Side-chain swaps in a minibinder against a Bacillales Aha1-like domain

The target was the Activator of Hsp90 ATPase homologue 1/2-like C-terminal domain-containing protein from Bacillales.

Target sequence: MIATLQAAPMGATATFERYYTQPVDKVWAMLTDNALLAKWFPELRAQDLSAGGSMIFNLADGSSIVMGIKDIKVNSVLEYVWGNDSVRFELSPDTDGTRLLLIESISAITSHTAKDLSGWHVCLDVIGALLDGEELRNRKTVWEQWFTEYTRLVEGFRFTRTNRG

Starting binder sequence: QFSPEMQQLLIDMMMEMMFYMDDDDDDGDDDDEEEEEELSELYSVLQEIIDVYKNSGGDMDRARRIAEDYEERAERLSQ

Here is the predicted structure of the unmutated complex.
């Protein structure tokens, strides 16, 4: 399911919603355990999983970006800095599985927003496949298809905001 | 050190690269060469952005222009 965009005074809020059949502790591990993170987001790792701690994003040139953790509640909430933005995961039990919200606070819509949203969309699909013991195949093609859709979503949102004056 | 805007740019491009690098899937002759060429270009653009930013003392305008030029080329090819 494509994310929803809602206007905010300075930018936008993007909300992704997913339902996984595994319990909350399994989904939480996908977000916080470095061995599991490596399976869907190899550049990203947890350095210090505490309030005021950090996530690390490793760059191709060997340098790193340190991303502060803004909120953490084990099995429930993980929120951290994401460049100019922030990403917040909220987990709750749903029947025998887990409801996940990914909420991105976008400080400004830019030419890069669609790539970021498409990336998160596909990451959530990959997480689901891994939880089911499967692999998402043809990830480049899948990402490109969603990038097209997110580009349309973002441009439509941007046009509406710009032309409201 | 990278500004938050530069961090966002790099993160977004690395996320794109991530999906190119996850699978060595089925061996399609021309498709494999095209994917390697696309990944190679994206990696090269990323390295150019990093190098330009670092060598210019943090010139975000130049870094952004390089990224925008790449995106325009990629969008044209997707149409």
């Amino acid at each position: 399911m494509i994310a929803t965009l809602q206007a905010a005074p300075m930018g936008a809020t993007a909300t992704f919603e997913r339902y996984y059949t595994q319990p909350v502790d399994k989904v939480w591990a996908m977000l916080t355990d470095n061995a599991l993170l490596a399976k869907w987001f190899p550049e990203l790792r947890a350095q210090d999983l505490s309030a005021g701690g950090s996530m690390i994003f490793n760059l191709a040139d060997g340098s790193s970006i340190v991303m502060g953790i803004k909120d953490i509640k084990v099995n429930s909430v993980l929120e951290y800095v994401w460049g100019n933005d922030s990403v917040r995961f909220e987990l709750s039990p749903d029947t025998d599985g887990t409801r996940l919200l990914l909420i991105e606070s976008i400080s400004a819509i830019t030419s890069h927003t669609a790539k970021d949203l498409s990336g998160w969309h596909v990451c959530l699909d990959v997480i689901g496949a891994l939880l089911d013991g499967e692999e998402l195949r043809n990830r480049k093609t899948v990402w490109e298809q969603w990038f097209t859709e997110y580009t349309r979503l973002v441009e439509g949102f941007r046009f509406t905001r710009t032309n409201r004056g | 050190q990278f500004s938050p805007e530069m961090q966002q740019l790099l993160i977004d491009m690395m996320m794109e690269m991530m999906f190119y690098m996850d699978d060595d899937d089925d061996d399609g002759d021309d498709d494999d060469e095209e994917e390697e060429e696309e990944l190679s270009e994206l990696y090269s653009v990323l390295q150019e952005i990093i190098d330009v930013y670092k060598n210019s003392g943090g010139d975000m305008d130049r870094a952004r222009r390089i990224a925008e030029d790449y995106e325009e080329r990629a969008e044209r090819l997707s149409q």

All structures and binding outcomes described here were predicted by computation, and none was measured in an assay.

1. The candidate L9I+L46R was a poorer predicted binder than the starting design, which served as the reference. In the binder's first helix, I9 lay against target H112 much as L9 had. In the second helix, L46 had grazed target A60, whereas the charged R46 found no lasting partner. Binder L10 also lost target L59, and binder M14 and Y43 lost A60. Packing in this region apparently loosened, though neither swap was tested alone.

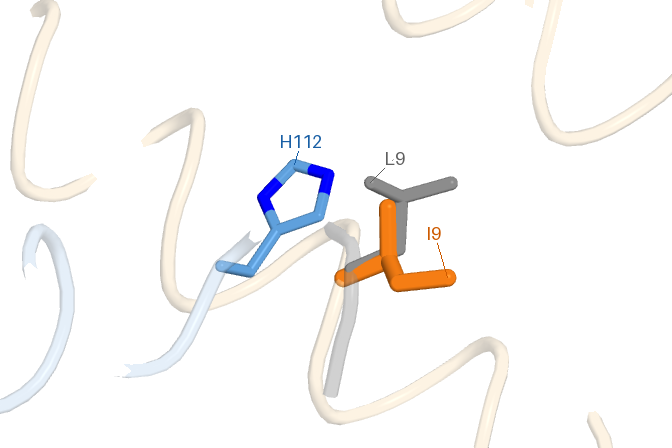
The L9I swap beside target H112, with the old side chain in gray, the new one in orange and target residues in blue. In every panel, a dashed line is a polar contact in that particular model; some don't hold up in repeat predictions, and the text doesn't count them.

2. Y20W, in the loop after the binder's first helix, left predicted binding about level with the reference. Tryptophan rested on target K140 as tyrosine had, suggesting that either ring could cover the lysine's aliphatic stem. The swap was not kept.

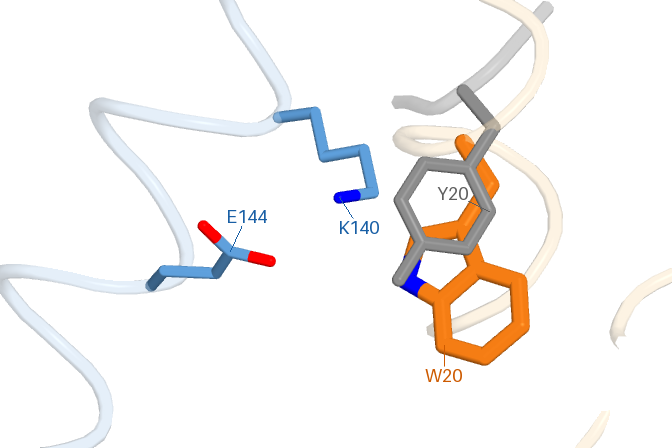
Y20W with target K140 and E144.

3. With D22S, in the same loop, the candidate was neither a better nor a poorer predicted binder. Serine still touched target R139 but could not form the aspartate's salt bridge, while binder Y43 gained a hydrogen bond to the backbone of target A60. The ion pair was either worth little or offset by that gain, and the reference stood.

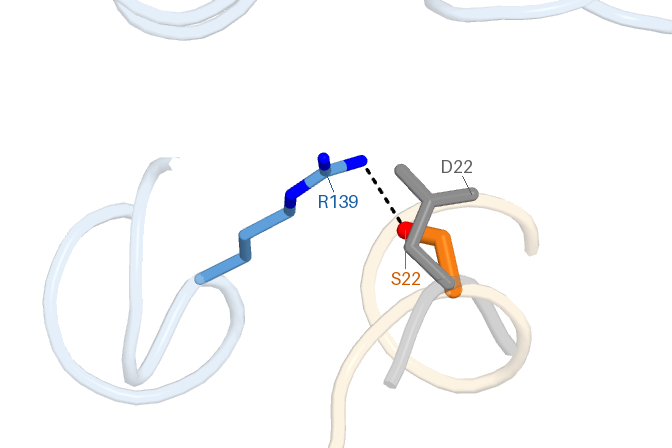
D22S next to target R139.

4. D22F gave a comparable predicted binder and was not adopted. The phenyl ring gave up the salt bridge but packed against target R139 and P42. Since a small polar residue and a large aromatic one had both been tolerated, position 22 seemed to need no particular chemistry.

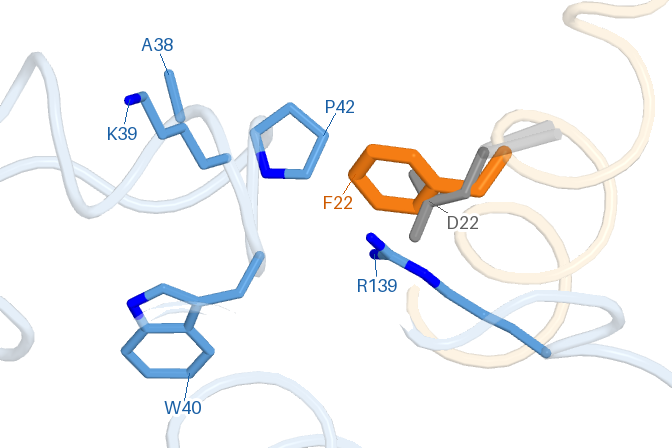
D22F near target A38, K39, W40, P42 and R139.

5. M15H+F19D, both in the first helix, produced a far poorer predicted binder. In the reference, M15 sat among target F41, W82, G119 and W120, and F19 lay across target G119, V122, R139 and W143. The candidate could not be placed reliably on the target, so its contacts were unknown. Putting polar and charged groups on this largely hydrophobic surface was the likely cause, but the share of each swap could not be separated.

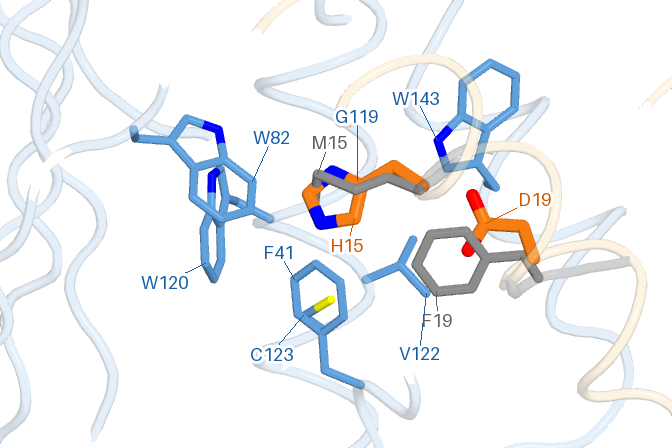
M15H+F19D with target F41, W82, G119, W120, V122, C123 and W143.

6. F19L made little difference to predicted binding, and the reference was retained. Leucine kept target R139 and W143 and reached K140, but no longer covered G119 or V122. Binder M18 moved from target F41 to V122 and C123 and made a backbone hydrogen bond to R139, perhaps compensating for the missing ring. Binder M14 lost target A60, and the salt bridge from binder E16 to target K115 disappeared.

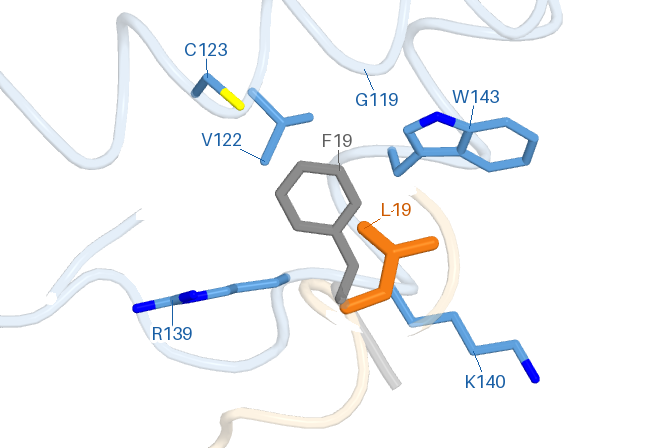
F19L among target G119, V122, C123, R139, K140 and W143.

7. The Q47F candidate was a better predicted binder and became the reference. From the binder's second helix, glutamine had only brushed the target loop at A60 and D61, whereas phenylalanine packed against both residues. A flat, nonpolar ring probably covered the alanine methyl group and the adjoining loop surface more effectively than a flexible amide.

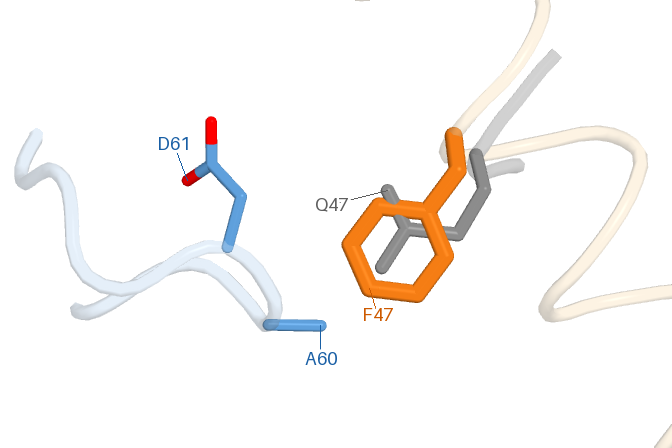
Q47F against target A60 and D61.

8. L10F, in the first helix, yielded a much poorer predicted binder than the new reference. The ring kept leucine's contact with target L59 and extended to I65, but neighbouring binder I11 lost its own contact with I65. The bulkier residue may have crowded a closely fitted patch on the target's strands, although this small exchange hardly explained so large a decline.

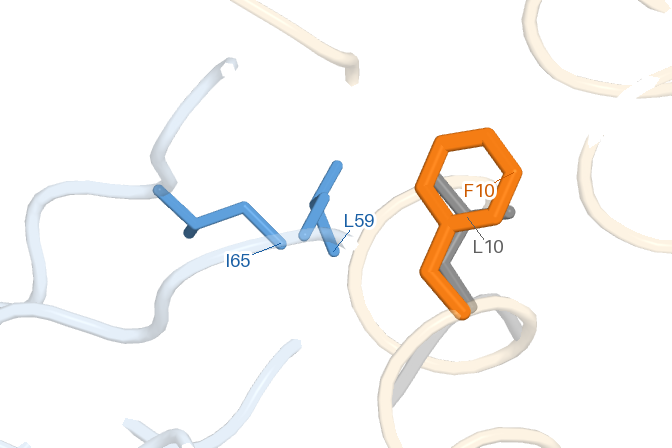
L10F with target L59 and I65.

9. Combining E38A+E71P resulted in a poorer predicted binder. In the second helix, binder E38 had formed a salt bridge with target K140 while lying near the like-charged target E144. In the third, binder E71 had made only glancing contact with target H112 and K115. Neither replacement held on to the target. The lost ion pair could have been responsible, as could proline's tendency to disrupt a helix.

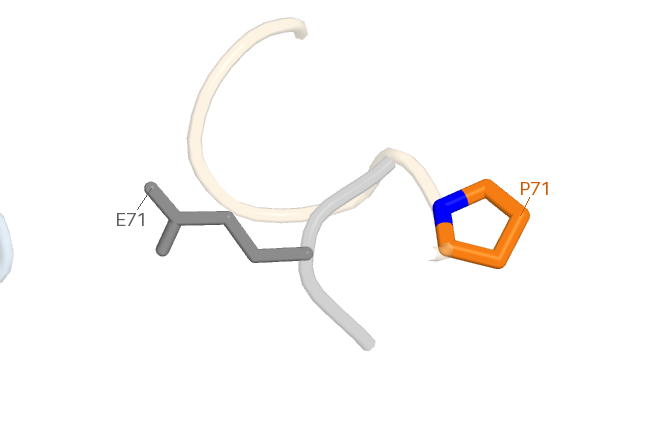
E71P, with the old binder laid onto the new pose and no target residue close enough to be drawn.

10. F19L, now made on the reference carrying F47, was a poorer predicted binder. Leucine again touched target R139, K140 and W143 while leaving G119 and V122. Binder M18 gained target C123 and the backbone hydrogen bond to R139, though not V122 this time, and binder M21 reached target P42. Binder I11, M14 and E16 lost target I65, A60 and K115, respectively. The contacts did not clearly explain why a previously neutral swap now carried a cost, but phenylalanine appeared the more dependable choice.

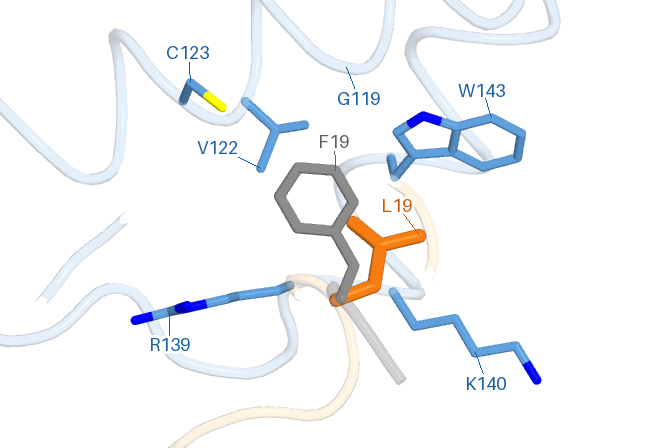
F19L in the F47 background, with target G119, V122, C123, R139, K140 and W143.

11. A poorer predicted binder came from Y43P, in the second helix. Tyrosine had packed against target A60, and proline made no stable contact. Further away, binder F19 lost target R139 and binder E38 lost its salt bridge with target K140. Proline lacks a backbone amide hydrogen, so it may have distorted the helix as well as removing the ring.

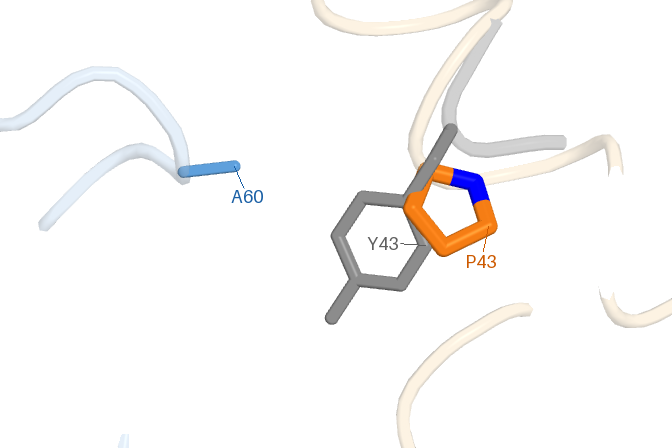
Y43P near target A60.

12. Predicted binding was essentially unchanged by D12A, in the first helix, and the swap was set aside. Aspartate had packed against target H112 and D116, placing its negative charge near that of D116. Alanine removed this clash of charges but only skimmed target H112 and K115, while binder F19 gained a backbone hydrogen bond with target K140. Relief of repulsion and loss of packing may have roughly cancelled.

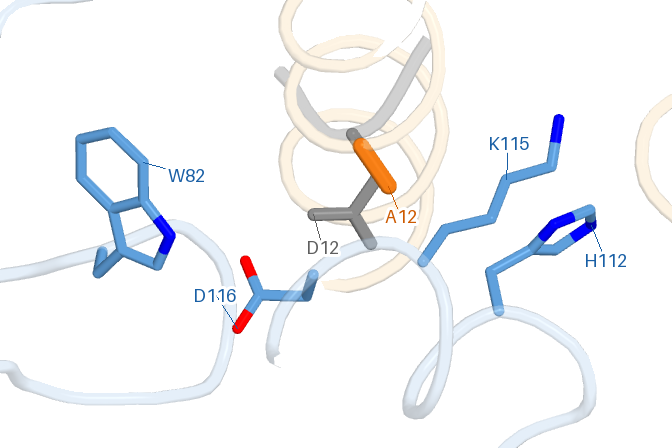
D12A with target W82, H112, K115 and D116.

13. E36K+A67Y gave a better predicted binder, and both swaps were carried into the reference. Position 36, in the second helix, had no persistent target contact before or after. In the third helix, tyrosine packed against target H112, which alanine had scarcely reached. Binder Q8 also gained packing with H112 and a hydrogen bond to target D116, and binder D12 gained a hydrogen bond to H112. Closer enclosure of the histidine was a plausible explanation, but the charge reversal on this acidic binder might also have helped, and no candidate isolated either swap.

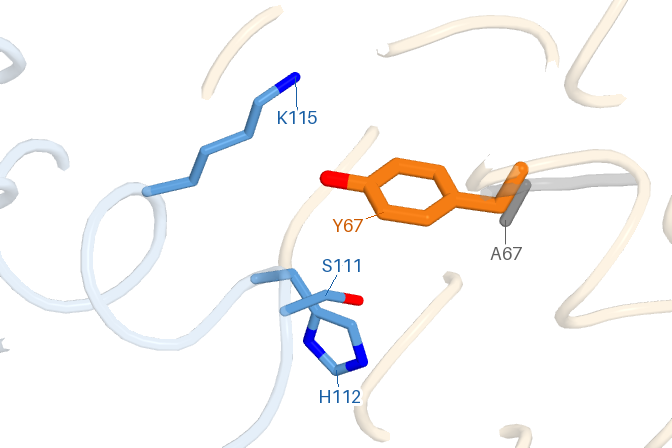
A67Y beside target S111, H112 and K115.

14. Relative to this reference, F47S was a poorer predicted binder. The short serine side chain did not maintain the ring's packing against target A60 and D61. Together with the earlier result for glutamine, this suggested that position 47 benefited from a large nonpolar surface able to reach the loop.

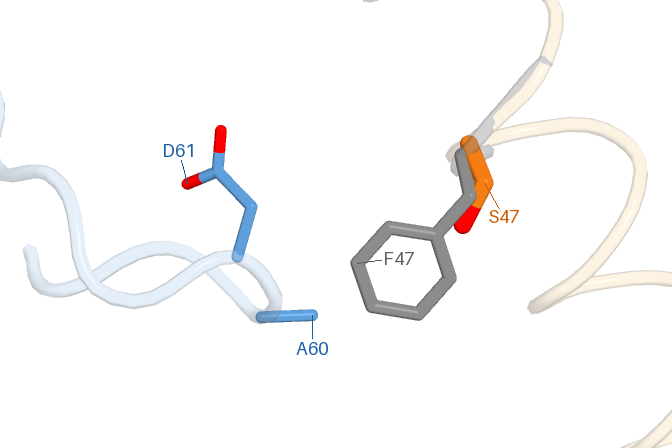
F47S opposite target A60 and D61.

15. The pair Y20E+D25H, in the loop after the first helix, made for a poorer predicted binder. Glutamate only grazed target K140, despite their opposite charges, where tyrosine had packed against it. Position 25 had no stable contact in either form. Binder D22 shifted from target R139 to K140, binder D23 approached the like-charged target E135, and binder F19 lost both its packing with R139 and its backbone hydrogen bond with K140. The ring at position 20 may have steadied this loop, although an effect of D25H could not be excluded.

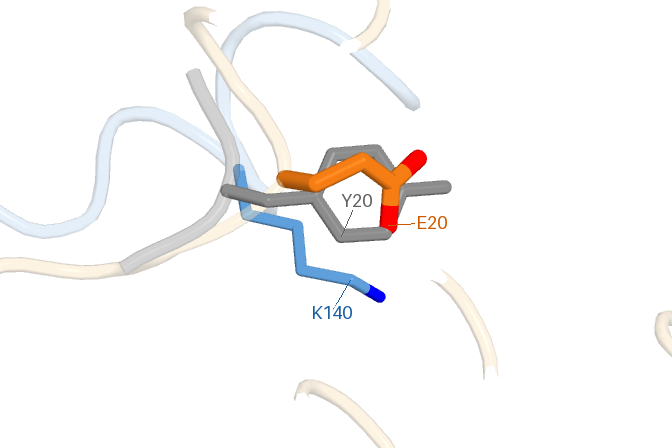
Y20E next to target K140.

16. F2V+Q8V was a markedly poorer predicted binder. Near the binder's N terminus, F2 had rested on target L59, a contact that valine did not sustain. In the first helix, Q8 had packed against target W82, G83 and H112, and had hydrogen-bonded to D116 and to the backbone of N84 and D85. V8 kept only the packing with G83 and H112, as its side chain cannot form hydrogen bonds. Binder P4 also lost its packing and backbone hydrogen bond with target N84. This end of the helix seemed to have lost its anchorage, through either swap or both.

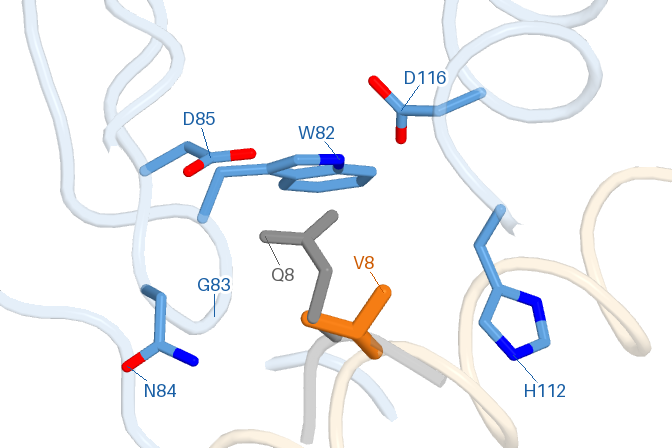
Q8V with target W82, G83, N84, D85, H112 and D116.

The best design overall was candidate 13, carrying E36K+Q47F+A67Y. It was a far better predicted binder than the starting design, and its interface was modelled with confidence.

Final binder sequence: QFSPEMQQLLIDMMMEMMFYMDDDDDDGDDDDEEEKEELSELYSVLFEIIDVYKNSGGDMDRARRIYEDYEERAERLSQ

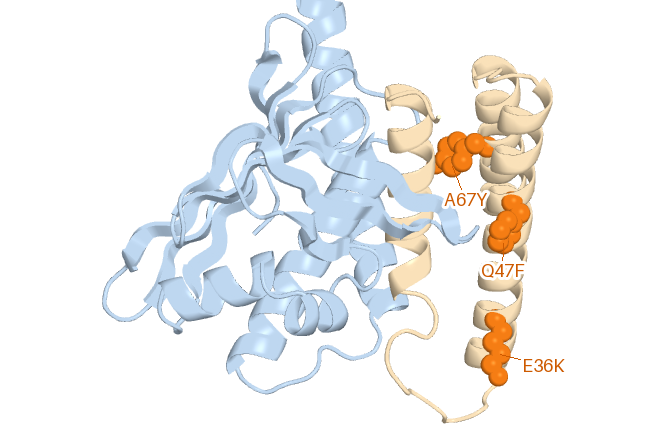
The whole final complex, with the target in pale blue, the binder in pale orange and the side chains that differ from the start as orange spheres.

The predictions favored a binder whose first helix presented a hydrophobic face: L10, I11 and M14 toward target F57, L59 and I65, M15 toward target F41, W82 and W120, and F19 toward target V122 and W143. Of these, positions 11 and 14 were never varied and position 15 only in a pair, so their roles rested mainly on modelled contacts. Around this core, the predictions favored an aromatic ring at binder position 47 and retention of Y43, both against the target's A60 loop. With less certainty, because the evidence came from paired swaps, they favored rings at binder positions 2, 20 and 67, facing target L59, K140 and H112, and a hydrogen-bonding glutamine at position 8. Binder positions 12 and 22 tolerated the loss of their charge. The predictions argued against extra bulk at position 10, polar or charged residues at 15 and 19 together, a smaller side chain at 19 or 47, and proline within the helices.